# Side-chain replacements in a minibinder against a Microbacteriaceae glutaminase

Target glutaminase sequence: MNDPVAGIREMLSRAVVVLDHAGARDEAIARFVSPRRRLGFTRPAVMLPLGRVWRLGVLLLERDATVYATGSITRVTEPVRPNYQSLSAEQRRGYRAAAFKGGFAQGETVNFDATVIELDATQLRSSRGPLFLRGDSALVRWSRSAPDDDATDLESYLSDRVSLLVNPPEGA

Starting 70-residue minibinder: QIKLPFLSYNDLEDVEFDAGDPDDDDELFEKVAAALLASSLGKYIIKKLGSRESARAYIREVFNEYKENQ

Predicted complex (target, then binder):
Amino acid sequence: MNDPVAGIREMLSRAVVVLDHAGARDEAIARFVSPRRRLGFTRPAVMLPLGRVWRLGVLLLERDATVYATGSITRVTEPVRPNYQSLSAEQRRGYRAAAFKGGFAQGETVNFDATVIELDATQLRSSRGPLFLRGDSALVRWSRSAPDDDATDLESYLSDRVSLLVNPPEGA
Amino acid sequence: QIKLPFLSYNDLEDVEFDAGDPDDDDELFEKVAAALLASSLGKYIIKKLGSRESARAYIREVFNEYKENQ
């Protein structure tokens, strides 16, 4: 019986080779730091840069083959003062302002609240995250609410998501 | 219900920036769906599901789930 974690590492490494060779566009990954009140001051929220990733749906992949469970994204815009909107619109504006404060380039996409996936067979067999093992088969939960029976084979999921970054459909 | 085990919440977030910050979720959905269906990812979904209407229904389903889990 082969180590299924070694199989996962091979699939991720192959994806890195393909993405790097193609010069596929990567995105920022950052840590969101919430606003905090300290000694009479309010420190605004900020996105602290952590590096670059390729976004493959529910997975984020670094060049060293480190894989993350995706979190959220925002895009850098200079803050503007809006008319009052829903609470979700205010939150989205707050994330954009935090990315601007973090010094990211205008229009840049920033991934945040992502978590590293530890490639350990025991942890992956009990995982409720996007990457898990069923026996020796590596599977992807493509949605937070999807039942395990709807999970997709990791190799197929990576193939489709890498292809979309490298060779997006032309519309025919 | 049509399910394609593929589309994720951050795919919706990615196109959301072309939608502005509308007041209600129905207006937000209309703008997000239009942008997504026009994108390379949207064309992939249309191809897999066989029609633009099926792709839009799938996007609506994922969008509603996304909003419930925010």
């Amino acid at each position: 019986m082969n180590d299924p974690v070694a199989g996962i590492r091979e699939m991720l490494s192959r994806a890195v080779v393909v993405l790097d060779h193609a010069g596929a566009r990567d995105e920022a990954i950052a840590r969101f730091v919430s606003p905090r009140r300290r000694l009479g001051f309010t420190r605004p929220a900020v996105m602290l840069p952590l590096g670059r990733v390729w976004r493959l749906g529910v997975l984020l992949l670094e060049r060293d083959a480190t894989v993350y469970a995706t979190g959220s994204i925002t895009r850098v815009t200079e803050p503007v003062r809006p008319n009052y909107q829903s609470l979700s619109a205010e939150q989205r504006r707050g994330y954009r302002a935090a990315a601007f404060k973090g010094g990211f380039a205008q229009g840049e996409t920033v991934n945040f609240d992502a978590t590293v996936i530890e490639l350990d067979a025991t942890q992956l067999r009990s995982s409720r995250g996007p990457l898990f093992l069923r026996g020796d088969s590596a599977l992807v939960r493509w949605s937070r609410s999807a039942p395990d029976d709807d999970a997709t084979d990791l190799e197929s999921y990576l193939s489709d998501r890498v292809s979309l970054l490298v060779n997006p459909p032309e519309g025919a | 219900q049509i399910k394609l085990p593929f589309l994720s919440y951050n795919d919706l977030e990615d196109v959301e920036f072309d939608a502005g910050d509308p007041d209600d979720d129905d207006e937000l959905f209309e703008k997000v769906a239009a942008a997504l269906l026009a994108s390379s990812l949207g064309k992939y979904i249309i191809k897999k599901l066989g029609s633009r209407e099926s792709a839009r229904a799938y996007i609506r389903e994922v969008f509603n789930e996304y909003k419930e889990n925010q």

The site on the target included a strand running from Ser72 to Arg75, an arginine-rich surface (Arg55, Arg75, Arg92, Arg96), a loop bearing Trp142, and a helix bearing Asp160, Arg161 and Leu164. All structures and outcomes here were computed, not measured experimentally.

Each variant was compared with the baseline, the best design up to that point. Replacements always refer to binder residues.

## Glu13Gln

Glu13, in the binder's first helix, lay against target Ser72 and Ile73 and hydrogen-bonded to the Ile73 backbone. Of the two designs, the variant was the better predicted binder, and it became the baseline.

Gln13 kept the Ile73 contacts, and binder Asp18 gained a salt bridge to target Arg75. A neutral amide may be easier than a carboxylate to bury against this strand.

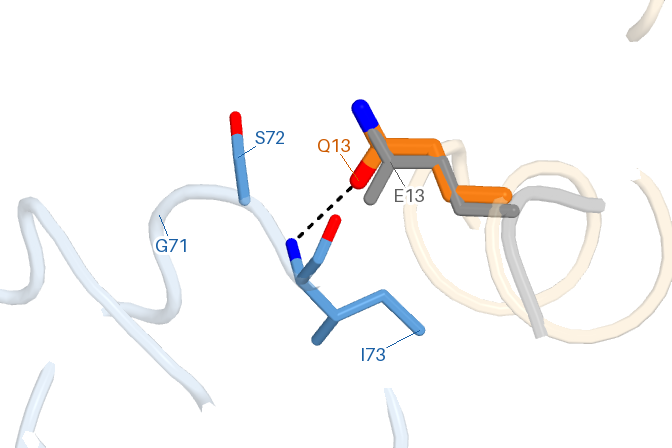
Glu13Gln beside target Gly71, Ser72 and Ile73, with the old side chain gray, the new one orange and target residues blue. The close-ups each come from a single predicted structure, whose polar contacts are dashed; the text follows the consensus of the predictions, so the two can differ.

## Pro5Tyr/Phe17His

Binder Pro5, in a loop, touched target Trp142 and Thr152, while Phe17 covered Ile73, Thr74, Arg75 and Arg96. Predicted binding was essentially unchanged, and the baseline stayed.

Tyr5 touched target Trp142 and Asp150, and His17 retained only Arg75. Either both changes were tolerated or their effects cancelled.

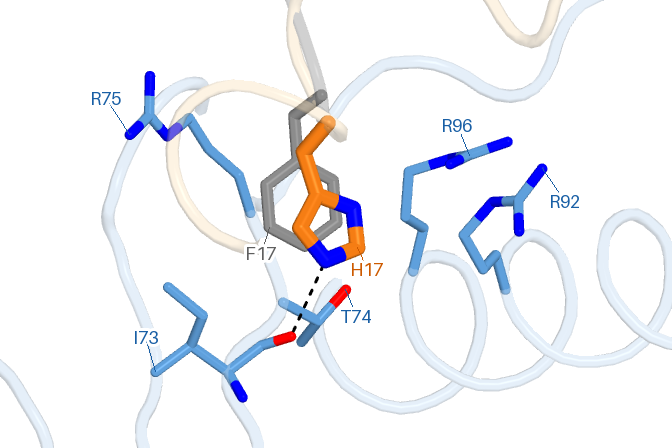
Phe17His with target Ile73, Thr74, Arg75, Arg92 and Arg96.

## Phe6Leu

The binder's loop residue Phe6 rested on target Asp160, Arg161 and Leu164, with its backbone hydrogen-bonded to Arg161. The computed verdict was an equivalent binder, which was not adopted.

Leu6 contacted only Arg161 but preserved the hydrogen bond, suggesting that the ring was dispensable.

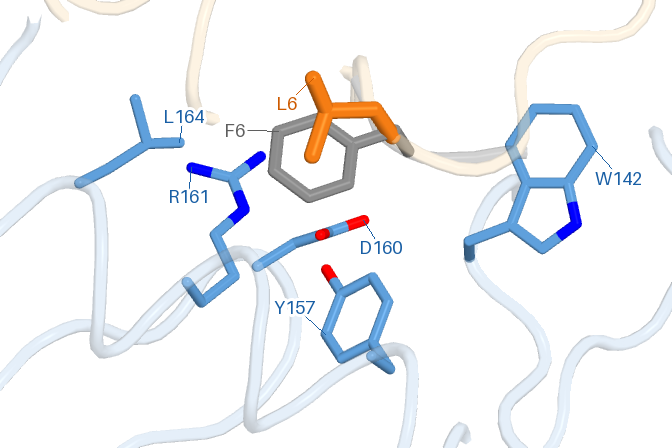
Phe6Leu with target Trp142, Tyr157, Asp160, Arg161 and Leu164.

## Asn10Ser/Phe17Leu

Binder Asn10 hydrogen-bonded to target Thr70 and the Gly57 backbone, and Phe17 lay across Ile73, Thr74, Arg75 and Arg96. Relative to the baseline, the variant was predicted to bind better, so both replacements were kept.

Ser10 retained the Gly57 bond. Leu17 preserved the ring's contacts and added a backbone hydrogen bond to Arg96. Smaller side chains may have let the helix settle better, though neither was tested alone.

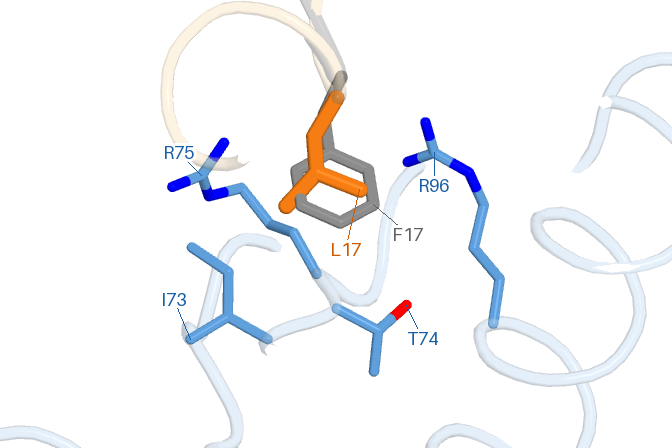
Phe17Leu with target Ile73, Thr74, Arg75 and Arg96.

## Phe6Leu/Ser10Ala

Binder Phe6 lay along the target helix from Tyr157 to Leu164, and Ser10 bonded to the Gly57 backbone. Introducing this pair raised predicted binding, and both were carried forward.

Leu6 kept only its backbone bond to target Arg161, and Ala10 merely grazed the target. Binder Lys48 gained a salt bridge to target Asp160. Alanine may have stabilized the binder's helix, but Phe6Leu had been neutral on a different baseline, so the credit remained uncertain.

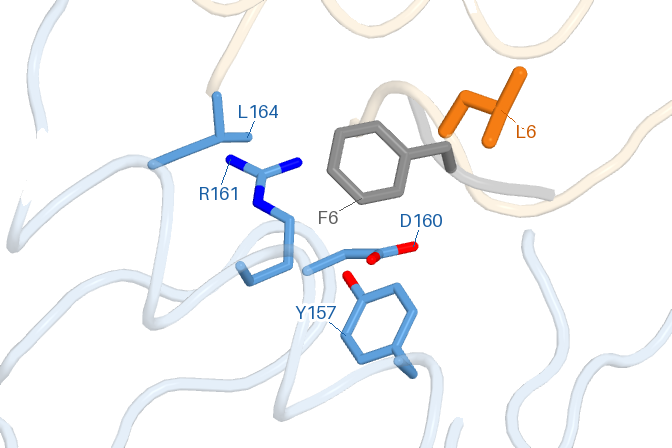
Phe6Leu with target Tyr157, Asp160, Arg161 and Leu164.

## Glu65Lys

Glu65, in the binder's fourth helix, leaned on target Trp142. The variant was modelled as neither stronger nor weaker, and was set aside.

Lys65 touched the same ring, so this contact apparently did not depend on charge.

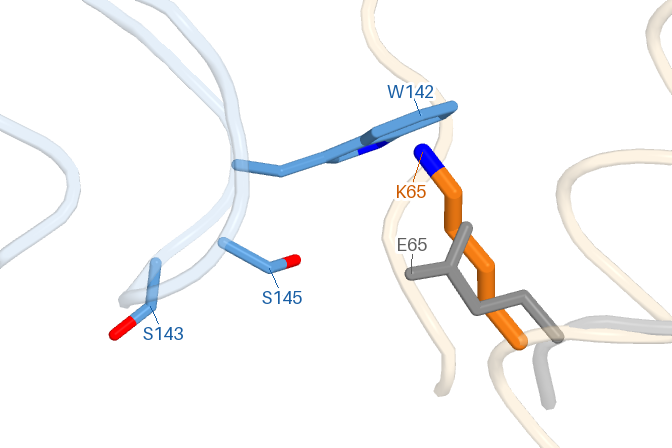
Glu65Lys with target Trp142, Ser143 and Ser145.

## Ser8Leu

Ser8, just before the binder's first helix, touched target Gly57 and Val58 and hydrogen-bonded to the Gly57 backbone. Of the two designs, the baseline was by far the better predicted binder, and it stayed.

The variant had no reliable placement on the target. Leucine may have given up serine's hydrogen bond without fitting well enough to compensate.

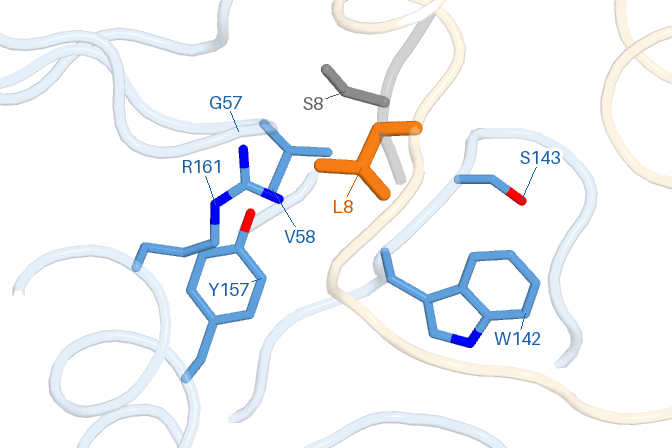
Ser8Leu with target Gly57, Val58, Trp142, Ser143, Tyr157 and Arg161.

## Asp11Ser/Tyr44Asn

Binder Asp11 formed salt bridges with target Arg55 and Arg161. Tyr44, in the third helix, hydrogen-bonded to target Asp160 and covered Leu164. Predicted binding was severely impaired, and the pair was discarded.

No convincing complex emerged. Serine lacks the charge to pair with two arginines, and asparagine lacks tyrosine's reach, so either loss could have been responsible.

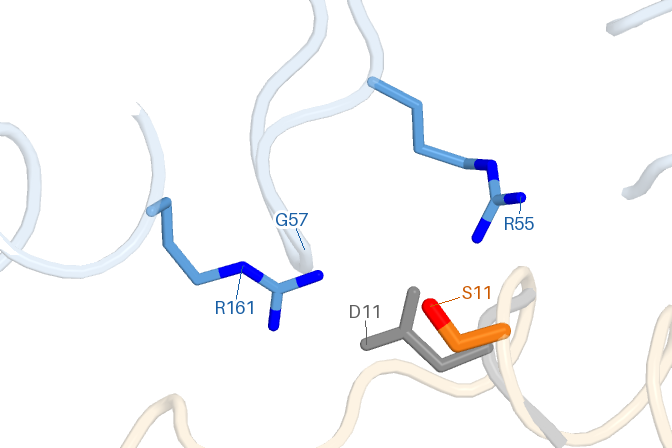
Asp11Ser, overlaid on the baseline's pose, with target Arg55, Gly57 and Arg161.

## Pro5Ile/Tyr9Ile

Binder Pro5 nestled among target Val140, Trp142, Thr152 and Tyr157, and Tyr9 also touched Trp142. The computed verdict was a much poorer binder, leaving the baseline in place.

The variant's position was uncertain. Two β-branched side chains may have fitted around Trp142 less well than the rings they replaced.

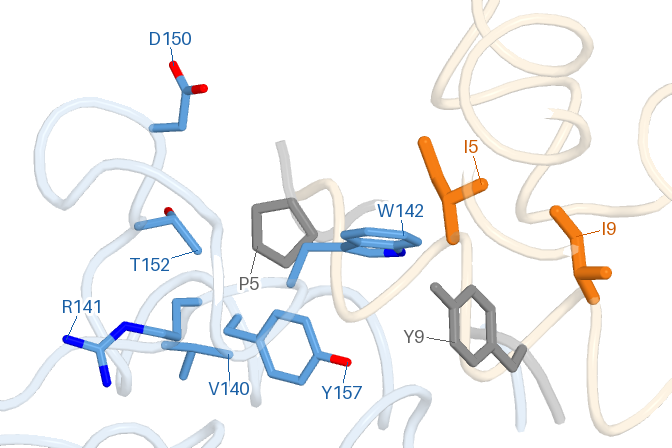
Pro5Ile/Tyr9Ile, overlaid on the baseline's pose, with target Val140, Arg141, Trp142, Asp150, Thr152 and Tyr157.

## Gln13Leu/Leu17Lys

Binder Gln13 bonded to the target's Ile73 backbone, and Leu17 covered Ile73, Thr74 and Arg75. Relative to the baseline, the variant was expected to bind far worse, and was dropped.

It could not be placed with confidence. Leucine's side chain cannot hydrogen-bond, and lysine would bring positive charge near target Arg75 and Arg96; either could have hurt.

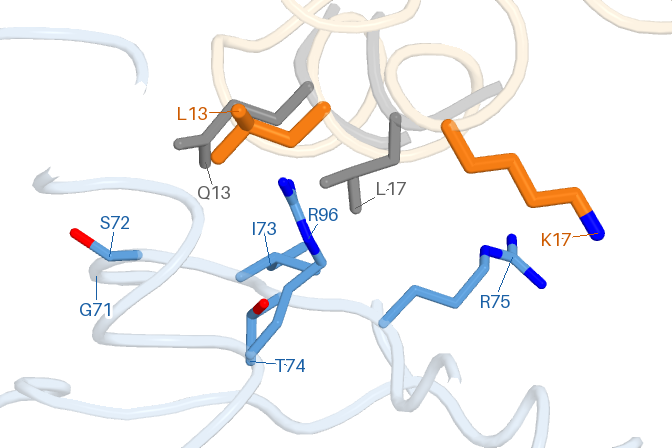
Gln13Leu/Leu17Lys with target Gly71, Ser72, Ile73, Thr74, Arg75 and Arg96.

## Ser8Gln/Tyr9Phe

Binder Ser8 sat against target Gly57 and Val58, and Tyr9 against Trp142. Introducing these replacements sharply lowered predicted binding, so neither was kept.

Gln8 traded the backbone hydrogen bond at target Gly57 for one at Trp142, and Phe9 still touched Trp142. These modest contact changes did not explain so large a drop.

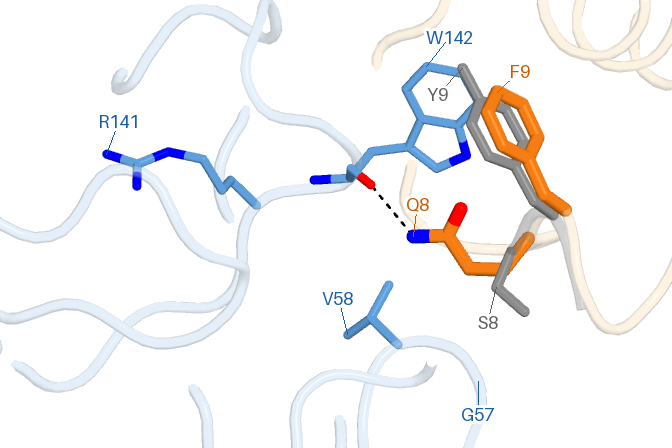
Ser8Gln/Tyr9Phe with target Gly57, Val58, Arg141 and Trp142.

## Asp14Glu/Lys43Gln

Binder Asp14 formed salt bridges with target Arg55 and Arg75, plus a backbone bond to Arg75, despite the like charge of nearby Glu27. Lys43 only brushed target Pro169 and Glu170. The variant was the weaker predicted binder, and the baseline stood.

Glu14 kept both salt bridges but lost the backbone bond, as did binder Leu17 with target Arg96. Gln43 made no lasting contact. The longer acid may have displaced the helix, though its effect was not isolated.

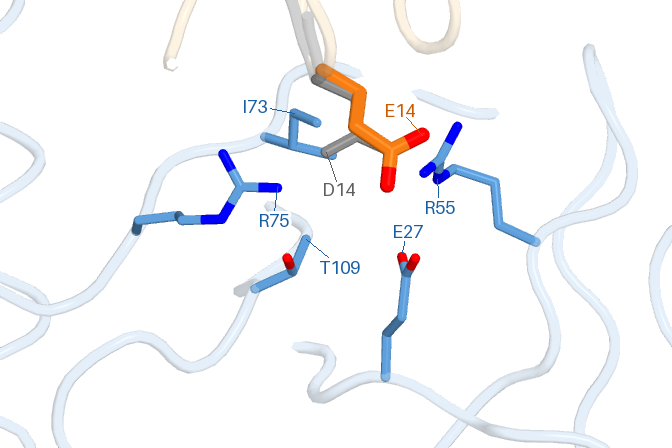
Asp14Glu with target Glu27, Arg55, Ile73, Arg75 and Thr109.

## Leu4Tyr/Leu6Tyr/Ser8Trp

In the binder's loop, Leu4 grazed target Trp142 and Asp150, Leu6 bonded through its backbone to Arg161, and Ser8 bonded to Gly57. Of the two designs, the variant was the better predicted binder, and all three replacements entered the baseline.

Tyr4 and Tyr6 changed little. Trp8 spread across target Gly57, Val58, Thr70, Trp142, Ser143 and Arg144, while binder Tyr9 and Asn69 gained contact with Arg144. The broad indole may have repaid the lost serine bond as leucine and glutamine could not, although it was never tested alone.

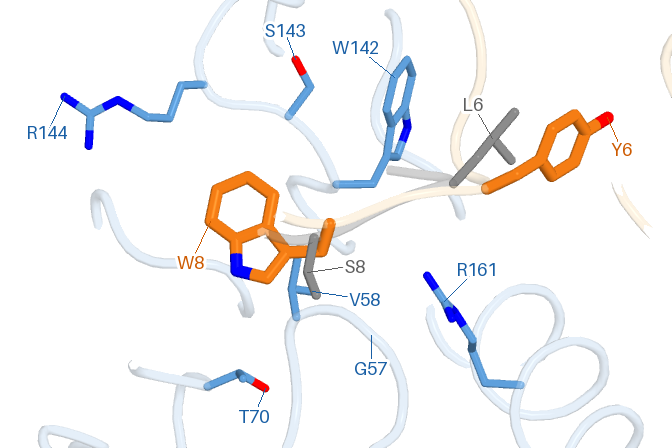
Leu6Tyr and Ser8Trp with target Gly57, Val58, Thr70, Trp142, Ser143, Arg144 and Arg161.

## Ser40Arg/Glu65Gly

Binder Ser40, in the third helix, touched target Ala172, and Glu65 now hydrogen-bonded to Ser145. Predicted binding was greatly impaired, and the baseline was retained.

Arg40 gained backbone hydrogen bonds at target Leu164 and Asn167, but Gly65 lost contact, and binder Tyr9 left target Arg144. Since lysine had been tolerated at position 65, glycine may have loosened the helix; alternatively, Arg40 may have shifted the binder.

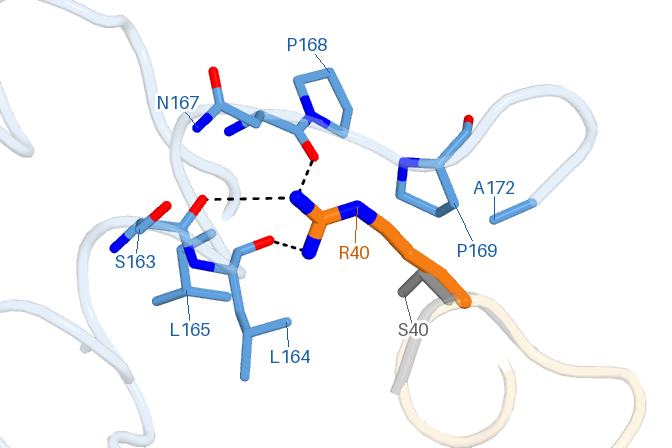
Ser40Arg with target Ser163, Leu164, Leu165, Asn167, Pro168, Pro169 and Ala172.

## Gln13Asn/Tyr44Gln

Binder Gln13 bonded to the target's Ile73 backbone, while Tyr44 bonded to Asp160 and touched Leu164. The computed verdict was a far weaker binder, which was not pursued.

No dependable binding arrangement was found. Asparagine may have been too short to reach the strand, and glutamine could not supply tyrosine's aromatic surface.

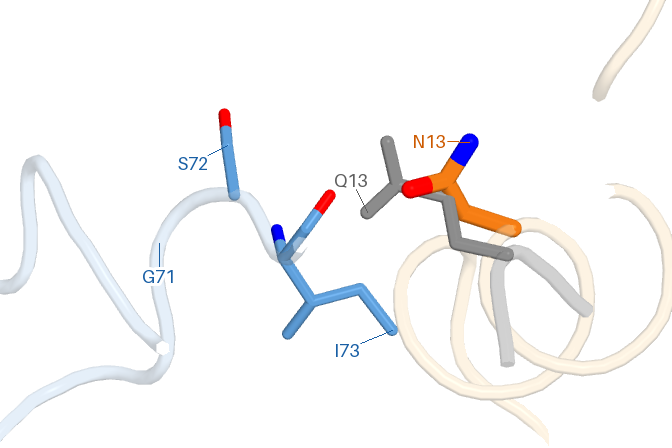
Gln13Asn with target Gly71, Ser72 and Ile73.

## Ala10Gly/Asp18Glu

Binder Ala10 lightly touched target Arg55, Thr70, Gly71 and Ile73, and Asp18 paired with Arg75. Relative to the baseline, the variant was predicted to bind much worse, and was rejected.

Glu18 kept the salt bridge, but binder Gln13 left target Ser72 and Leu17 lost its bond to target Arg96. Glycine may have destabilized the helix, though the longer acid could also have contributed.

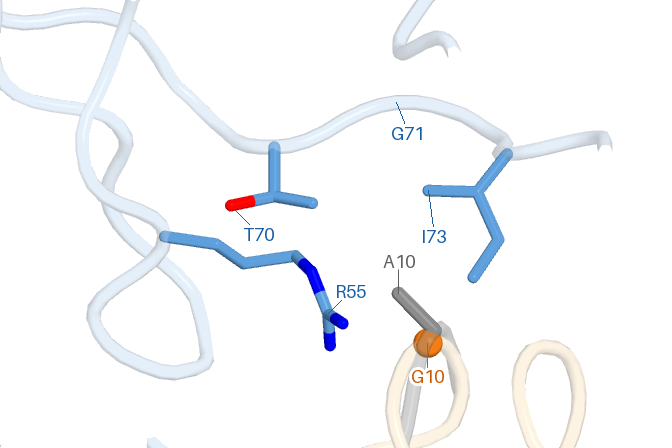
Ala10Gly with target Arg55, Thr70, Gly71 and Ile73.

## What the target wants from a binder

The best design came from the Leu4Tyr/Leu6Tyr/Ser8Trp variant. It differed from the start by Leu4Tyr/Phe6Tyr/Ser8Trp/Asn10Ala/Glu13Gln/Phe17Leu and was predicted to bind far better, with a confidently modelled interface.

Its sequence: QIKYPYLWYADLQDVELDAGDPDDDDELFEKVAAALLASSLGKYIIKKLGSRESARAYIREVFNEYKENQ

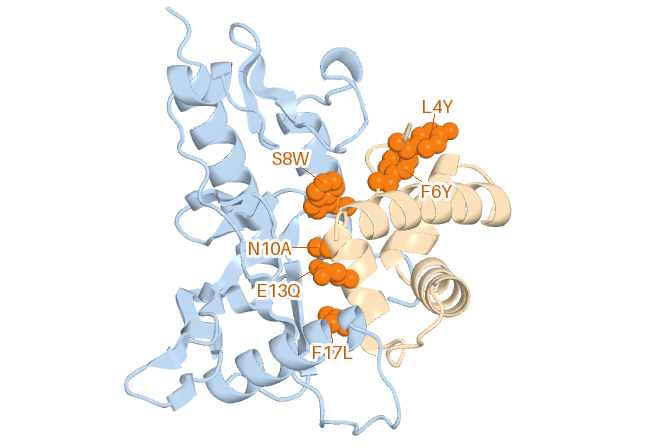
The whole final complex, with the target pale blue, the binder pale orange and side chains that differ from the start as orange spheres.

The predictions favored an acidic first helix facing the target's arginines, with binder Asp11 pairing with Arg55 and Arg161, Asp14 with Arg55 and Arg75, and Asp18 with Arg75. Along the target strand, they favored a small alanine at binder position 10, a glutamine at 13 to reach the Ile73 backbone, and a nonpolar leucine at 17.

Around target Trp142 and Arg144, they favored rings at binder positions 5, 8 and 9, with tryptophan at 8. Binder Tyr44 suited target Asp160 and Leu164, while position 6 held its backbone bond to Arg161 with phenylalanine, leucine or tyrosine.

Leucine at binder position 8 was the one replacement disfavored on its own. Evidence from combined replacements also argued against helical glycines, lysine near the target's arginines, lengthening Asp14 or Asp18, and removing Asp11's charge, Gln13's reach or Tyr44's ring.